# Mutating a nanobody against a Nudix hydrolase domain

The target was a Nudix hydrolase domain-containing protein from the Microgenomates group.

Target sequence: MLTCYFENGKKTSLRHAVIDVMIIEQNRILLVKRAPHISNGNKWALPGGYVDRGEFINDTAIREAREETGYDIDLGPLFRVNDNPNRRNEDRQNISFIYLAKFVKKVGTMDKESTEIRWFDLDKLPEEEDFAFDHRDNIRLYLQHQKKPFLLPIIGKIDTYGI

Starting nanobody (both chains numbered sequentially): QVQLQESGGGLVQAGGSLRLSCAASGNIFIIYLSGWYRQAPGKEREFVASIYSSGITNYADSVKGRFTISRDNAKNTVYLQMNSLKPEDTAVYYCAVRVNWFSGPADSYDYWGQGTQVTVSS

Structure prediction before any mutation:
Amino acid sequence: MLTCYFENGKKTSLRHAVIDVMIIEQNRILLVKRAPHISNGNKWALPGGYVDRGEFINDTAIREAREETGYDIDLGPLFRVNDNPNRRNEDRQNISFIYLAKFVKKVGTMDKESTEIRWFDLDKLPEEEDFAFDHRDNIRLYLQHQKKPFLLPIIGKIDTYGI
Amino acid sequence: QVQLQESGGGLVQAGGSLRLSCAASGNIFIIYLSGWYRQAPGKEREFVASIYSSGITNYADSVKGRFTISRDNAKNTVYLQMNSLKPEDTAVYYCAVRVNWFSGPADSYDYWGQGTQVTVSS
């Protein structure tokens, strides 16, 4: 959690704003394998990161995709706001803004925080135990949306989507 | 439901400049991709330039360094600044847009303009 002070000196604690990006091409999704020595190391995750000071969240999505994958993206709609305070395998109070995106072109290489990037068929995803955090849930929700479209973004509890 | 109107074409001497405009009107929430294509008589339509809502641009090799695509989101208008024009740039120029996120790949288009003639004399 982030601890802050108001101008009057009163203390508060804040939840972290993060971006995750679902880069989808046809029936495939791009995942990054986290480095072994970071939180949830050696597991597959959506590209993403913290929103920097002075940054709009759309710009964060594009920047994090470029940094972590080396790819430029066509940023789509906000898919989900994951505000679950009890996320599994997480020691922070993240509020995650999950965007849909499409691949545009390769413009560089992945950064040092990832050991691999890979396209996975949406019907041949890694096992749940091989996913970082709760990131696999976003892909399950996307598959439900393809099957029977519903209003975006998804906010709040997700049990109503059969997950 | 979306109409595109190109303007700014005409006759120009080699080495000259033109600025094309493409105004989009109708039921538009977001234009995800805007592009310019051209077709000379007897030839297939060819890609010229594109710009994504993020500001990412792409250019055909034949126009790099001479043409610049830009847009004005408030006016739903895309521009093509064409400098150092050559006789081989003579064509009908078409603009295109994609407004539907869930249809087609990133480089696809939903709507096309009627075209504007560009003629470059030697």

All structures and effects described here are predictions from a structural model, plausible but not verified by measurement.

## Round 1: Ser103Thr

Ser103, in the binder's CDR3 loop, only grazed the target's Lys102. The Ser103Thr variant was predicted to be neither a better nor a worse binder than the parent sequence, here the starting nanobody. Threonine made the same faint contact, so its extra methyl group apparently found little to do. The binder's Arg98 no longer sat near the like-charged target Lys102, without evident benefit. The mutation was not kept.

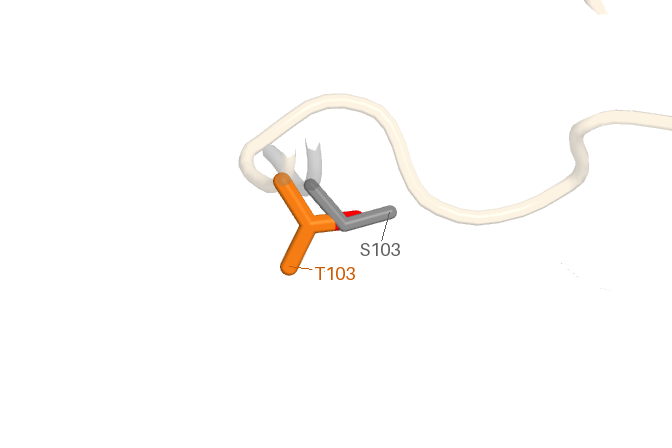
Ser103Thr, with no target residue near enough to draw; close-ups show the old side chain in gray, the new one in orange and target residues in blue. Throughout, dashed lines are the polar contacts of just the one model drawn; a bond that most other predictions lack is treated as absent in the text.

## Round 2: Ile56Met

Ile56, in the binder's CDR2, rested against Asp72 on a target strand. Following Ile56Met, the modelled complex showed essentially unchanged binding. The longer methionine reached target Val104 as well as Asp72, but a backbone hydrogen bond between binder Thr57 and target Lys105 disappeared. Gain and loss may have cancelled, and isoleucine stayed.

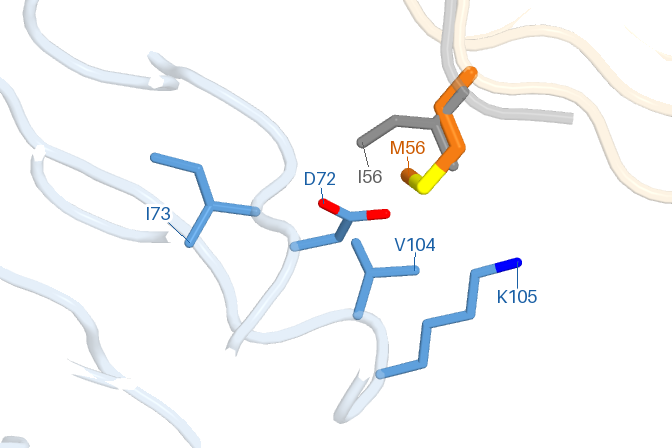
Ile56Met beside target Asp72, Ile73, Val104 and Lys105.

## Round 3: Ile56Val

The same binder isoleucine, lying against target Asp72, was shortened by one carbon. Versus the parent sequence, the Ile56Val variant was predicted to be the stronger binder. Valine kept the Asp72 contact, and nearby binder Ser54 gained a hydrogen bond to the backbone of target Ile73. The smaller side chain may have let CDR2 settle more snugly against the strand. This variant became the parent sequence.

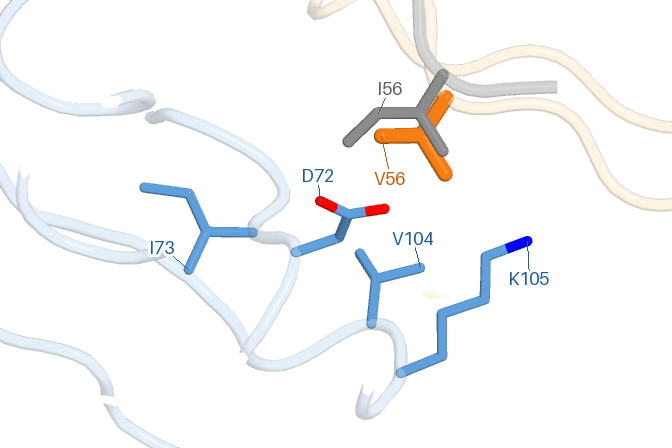
Ile56Val with target Asp72, Ile73, Val104 and Lys105.

## Round 4: Trp101Lys + Ala106Glu

In the binder's CDR3, Trp101 lay across two target strands, covering Asp74 to Pro77 and Leu100 to Lys102, and formed a backbone hydrogen bond with Lys102. Binder Ala106 also leaned on that lysine. Predicted affinity after Trp101Lys + Ala106Glu stood far below that of the parent sequence. The model could not place the variant reliably. A flexible, charged lysine is a poor substitute for a broad indole ring, making it the likelier culprit, though the mutations were not separated. Both were discarded.

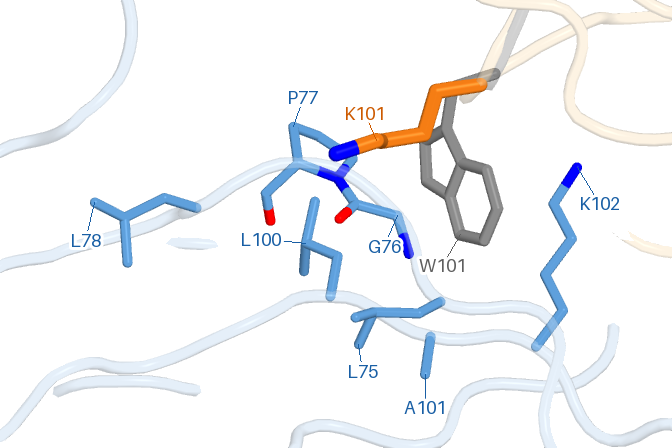
Trp101Lys laid onto the parent's pose, among target residues including Leu75, Pro77, Leu100 and Lys102.

## Round 5: Tyr32Phe + Asn58Tyr

The binder's Tyr32, in CDR1, sat against target Gly76, while its Asn58, in CDR2, hydrogen-bonded to target Lys105. In the presence of Tyr32Phe + Asn58Tyr, predicted binding appeared diminished. Phe32 only brushed target Asp74, Leu75 and Gly76. Tyr58 hydrogen-bonded to target Asp72 and pressed against Asp72, Val104 and Lys105, but the bonds from binder Ser54 and Thr57 were lost. The bulky ring may have displaced CDR2, although the missing hydroxyl at position 32 could also have mattered. Neither mutation was kept.

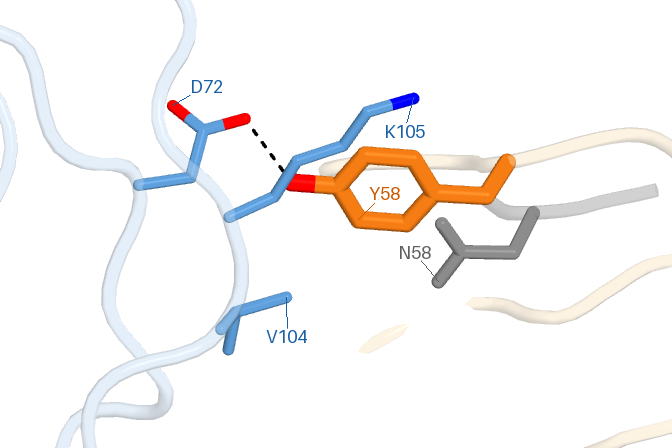
Asn58Tyr near target Asp72, Val104 and Lys105.

## Round 6: Ser54Leu + Ala106Val

Binder Ser54 touched Ile62 on a target helix and hydrogen-bonded to the backbone of target Ile73; binder Ala106 lay against target Lys102. With Ser54Leu + Ala106Val, the binder was predicted to rank far below the parent sequence. No dependable pose emerged. Leucine has no hydroxyl to make serine's bond, and either enlarged side chain might have crowded the interface. The pair was dropped.

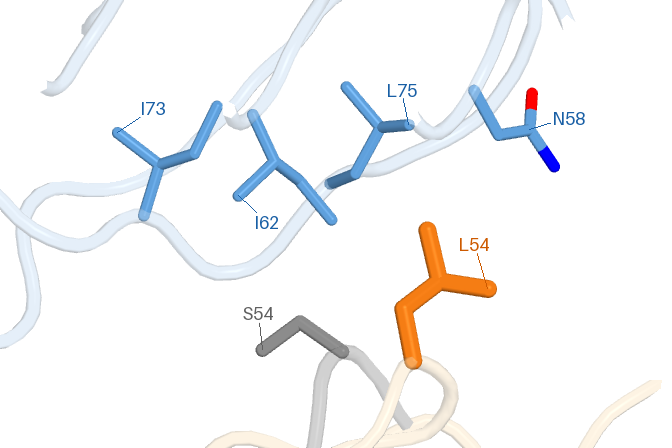
Ser54Leu with target Asn58, Ile62, Ile73 and Leu75.

## Round 7: Phe102Asp

The binder's Phe102, in CDR3, nestled against target Leu100 and the helix residue His145. In the model, the Phe102Asp variant looked like a much worse binder than the parent sequence. Its position on the target was uncertain. Aspartate is short and costly to strip of water, so it probably suited this largely nonpolar patch poorly. Phenylalanine was retained.

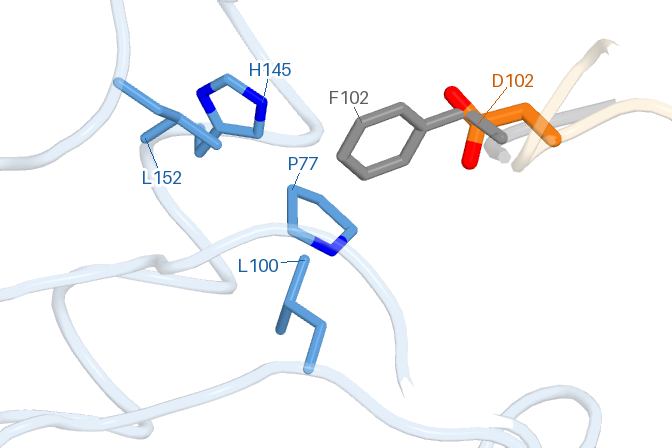
Phe102Asp facing target Pro77, Leu100, His145 and Leu152.

## Round 8: Ser103Asp + Pro105Gly

In the parent's CDR3, Ser103 had no lasting contact with the target, and Pro105 skimmed target Lys102. Following Ser103Asp + Pro105Gly, the modelled complex showed improved binding. Asp103 still had no steady partner and Gly105 still only skimmed the lysine, so the contacts did not explain the gain. Glycine may have relaxed the loop, or aspartate may have felt the lysine's charge from a distance. Neither could be credited alone, and both entered the parent sequence.

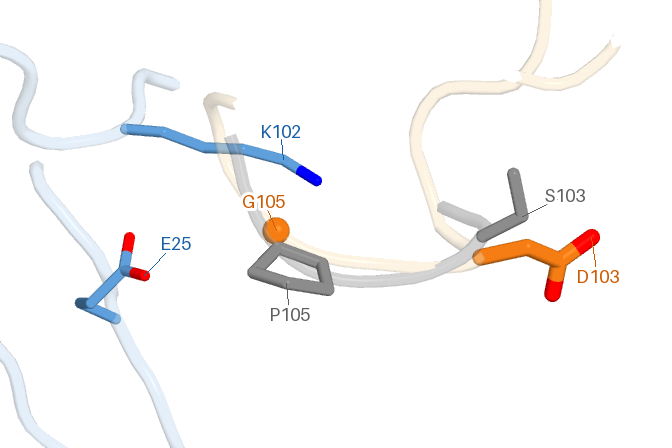
Ser103Asp + Pro105Gly with target Glu25 and Lys102.

## Round 9: Phe102Leu

Binder Phe102 now touched Leu152, in a target loop, as well as Leu100 and His145. Versus the parent sequence, the Phe102Leu variant was predicted to be by far the weaker binder. It had no trustworthy docked arrangement and was set aside. Since leucine is nonpolar yet fared badly, as aspartate had, the site seemed to need the size or flat face of an aromatic ring.

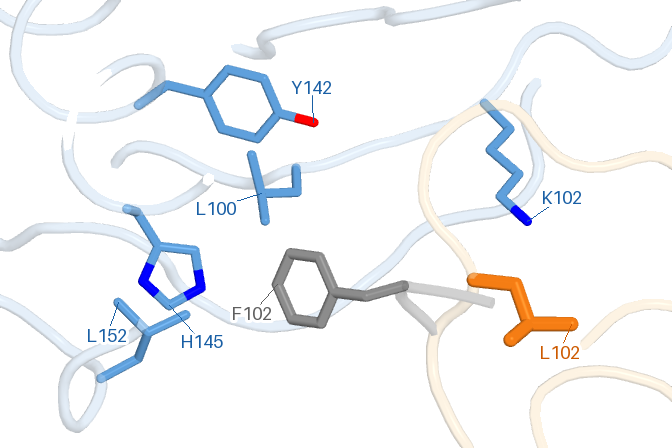
Phe102Leu amid target Leu100, Lys102, Tyr142, His145 and Leu152.

## Round 10: Tyr32Glu

The binder's Tyr32 lay on target Gly76 and Pro77. Computed affinity after Tyr32Glu stood far below that of the parent sequence. The model settled on no convincing complex. Glycine leaves the backbone exposed for a flat ring to cover, which glutamate would do poorly, and the nearby target Asp74 may also have repelled the new charge. Tyrosine stayed.

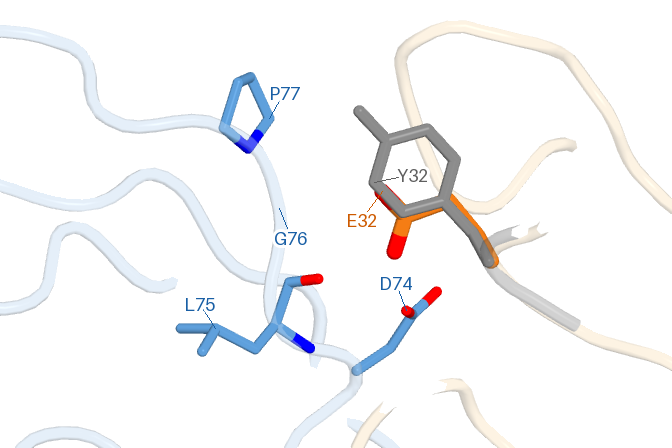
Tyr32Glu laid onto the parent's pose, near target Asp74, Leu75, Gly76 and Pro77.

## Round 11: Tyr52Asn

Tyr52, in the binder's CDR2, spanned target Asp74 and Val104 on two strands. In the presence of Tyr52Asn, predicted binding appeared greatly diminished. The variant could not be positioned with confidence and was rejected. Asparagine was probably too short and polar to bridge the strands or cover the valine.

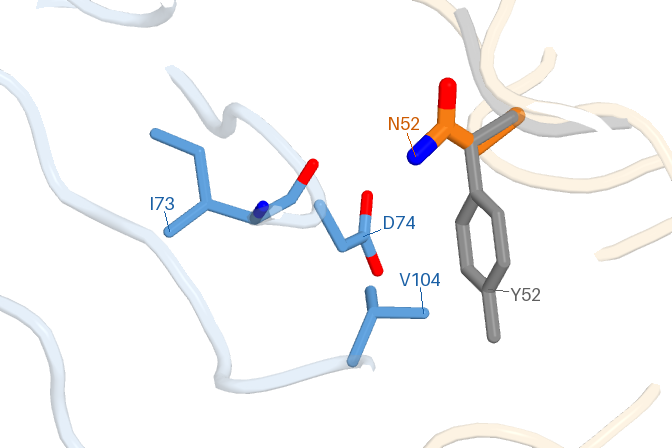
Tyr52Asn laid onto the parent's pose, beside target Ile73, Asp74 and Val104.

## Round 12: Asn100Thr

The binder's Asn100, just before Trp101 in CDR3, made no persistent contact with the target. With Asn100Thr, the binder was predicted to rank above the parent sequence. Threonine made no such contact either, leaving the gain unexplained at the interface. Its branched side chain favors an extended backbone and may have steadied the loop carrying Trp101 and Phe102. The mutation was carried forward.

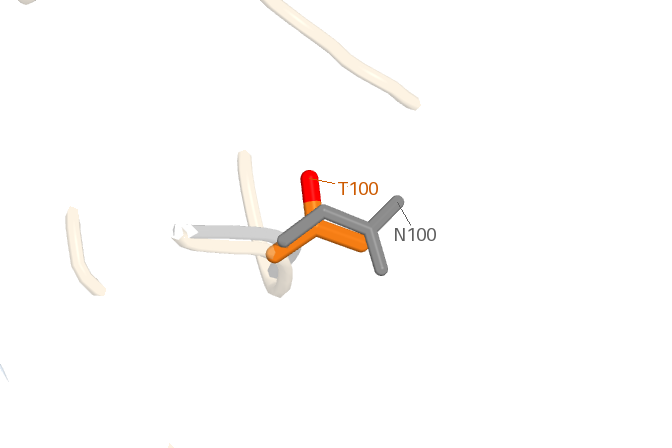
Asn100Thr, with no target residue close enough to be shown.

## Round 13: Tyr32Asn

In the new parent sequence, binder Tyr32 rested on target Gly76. The Tyr32Asn variant was modelled as a much worse binder than its parent. No reliable pose was found, and tyrosine was kept. Because neutral asparagine fared as poorly as glutamate, the missing ring was a likelier common cause than charge.

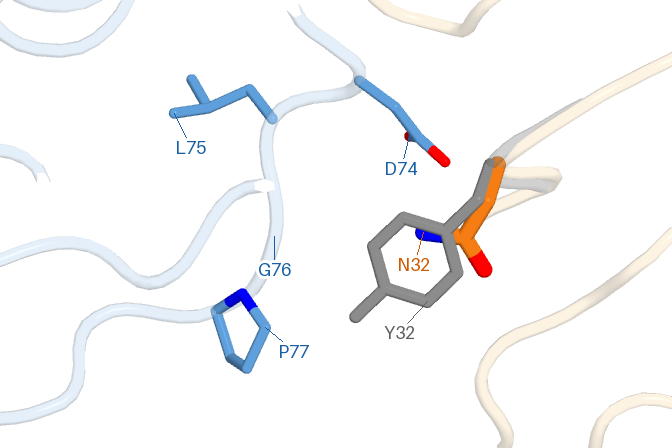
Tyr32Asn laid onto the parent's pose, with target Asp74, Leu75, Gly76 and Pro77.

## Round 14: Ser53Lys + Phe102Arg

Binder Ser53, in CDR2, lightly touched target Leu75, and binder Phe102 sat against target Leu100 and His145. Following Ser53Lys + Phe102Arg, the modelled complex showed severely impaired binding.

Lys53 merely grazed target Asn58, Leu75 and Gly76. Arg102 formed a backbone hydrogen bond with target Lys102 but lacked the ring's packing. The binder's Trp101 and Gly104 lost their backbone bonds to that lysine, and Ala106 lost its contact with it. New contacts, from binder Val56 to target Val104 and binder Asp103 to target Tyr142, evidently did not compensate. Removing phenylalanine probably unseated CDR3, though Ser53Lys may have contributed. Both mutations were dropped.

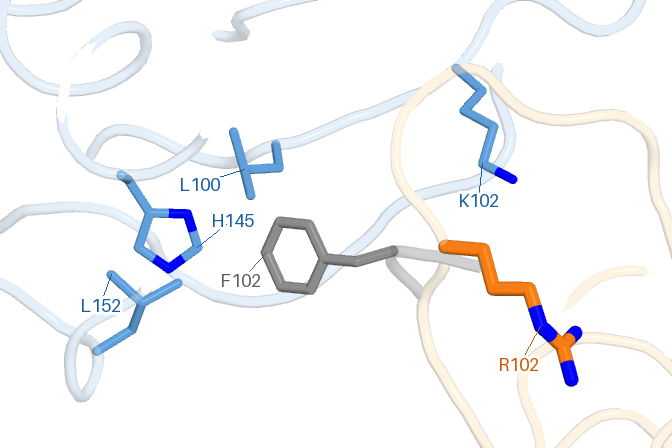
Phe102Arg among target Leu100, Lys102, His145 and Leu152.

## Round 15: Asn58Tyr

Binder Asn58, hydrogen-bonded to target Lys105, was this time mutated alone. Versus the parent sequence, the Asn58Tyr variant was predicted to be much the weaker binder. Tyrosine again bonded to target Asp72 and lay against Val104 and Lys105, and again the bonds from binder Ser54 to target Ile73 and binder Thr57 to target Lys105 vanished. The ring seemed to win its own contacts at the expense of the whole loop's fit. Asparagine remained.

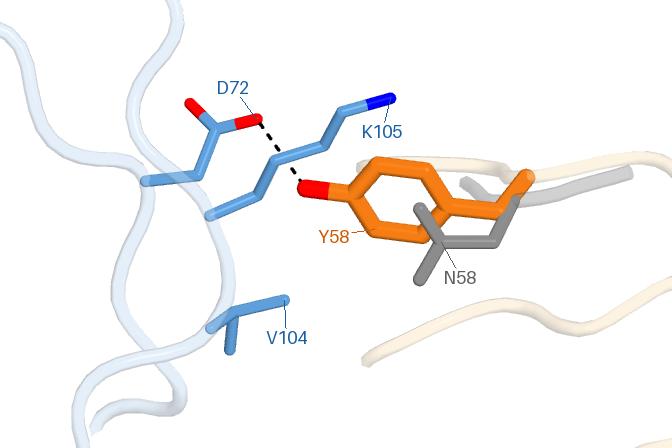
Asn58Tyr alongside target Asp72, Val104 and Lys105.

## Round 16: Tyr52Ala + Trp101Asn

Binder Tyr52 covered target Asp74 and Val104, while binder Trp101 stretched over target Asp74 to Pro77 and Leu100 to Lys102. Predicted affinity after Tyr52Ala + Trp101Asn stood far below that of the parent sequence. The model gave no credible placement. Removing two large rings presumably stripped away much of the packing surface, but their shares could not be told apart. Neither mutation was adopted.

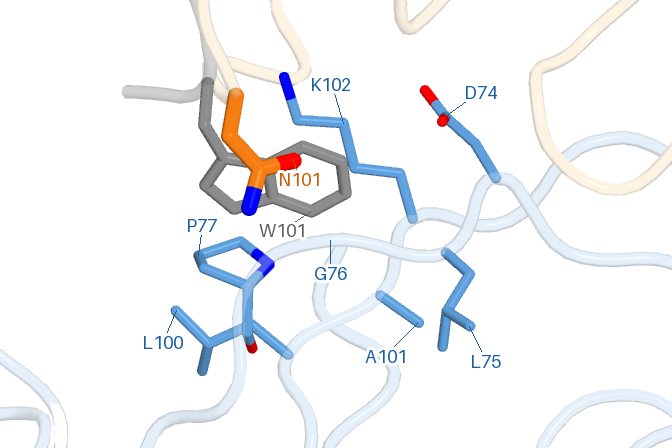
Trp101Asn laid onto the parent's pose, over target Asp74 to Pro77 and Leu100 to Lys102.

## Round 17: Ser54Gln

Binder Ser54 was tucked against target Ile62 and bonded to the backbone of target Ile73. In the presence of Ser54Gln, predicted binding appeared sharply diminished. The pose was unreliable, and serine was kept. Glutamine can form hydrogen bonds, yet it fared badly, as the variant containing leucine had, suggesting that this spot had room only for a small side chain.

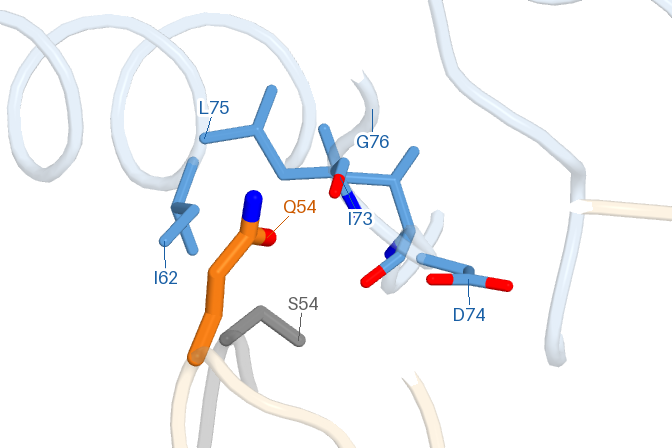
Ser54Gln laid onto the parent's pose, near target Ile62 and Ile73 to Gly76.

## The resulting design

The best design carried Ile56Val + Asn100Thr + Ser103Asp + Pro105Gly. It was predicted to bind far better than the starting nanobody, with a confidently modelled interface.

Final sequence: QVQLQESGGGLVQAGGSLRLSCAASGNIFIIYLSGWYRQAPGKEREFVASIYSSGVTNYADSVKGRFTISRDNAKNTVYLQMNSLKPEDTAVYYCAVRVTWFDGGADSYDYWGQGTQVTVSS

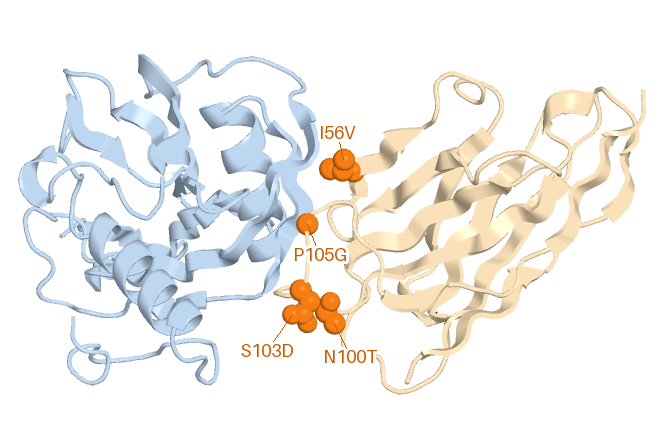
The final complex, with the target in pale blue, the binder in pale orange and side chains that differ from the start as orange spheres.

## What this target wants from a binder

The predictions favored aromatic rings laid over the target strands running from Asp72 to Pro77 and from Leu100 to Lys105. Binder Tyr32 covered Gly76, Tyr52 bridged Asp74 and Val104, and Phe102 met Leu100 and His145. Binder Trp101 made the broadest contact, although it was never mutated alone.

Around these rings, the model preferred compact CDR2 residues: Ser54 bonding to the target's Ile73 backbone, Val56 against Asp72, and Thr57 and Asn58 bonding to Lys105. In CDR3, binder Trp101 and Gly104 held target Lys102 through backbone bonds, with Ala106 alongside. Binder Arg98, never mutated, formed a salt bridge with target Asp74 despite lying near the positive Lys102. Thr100 and the Asp103 and Gly105 pair were favored without adding direct contacts, perhaps through loop shape.

The predictions argued against trading the rings for polar or charged side chains, or even for leucine at binder position 102, and against bulk at binder positions 54 and 58. They favored keeping the aromatic anchors and CDR2 hydrogen bonds intact while making modest changes beside them.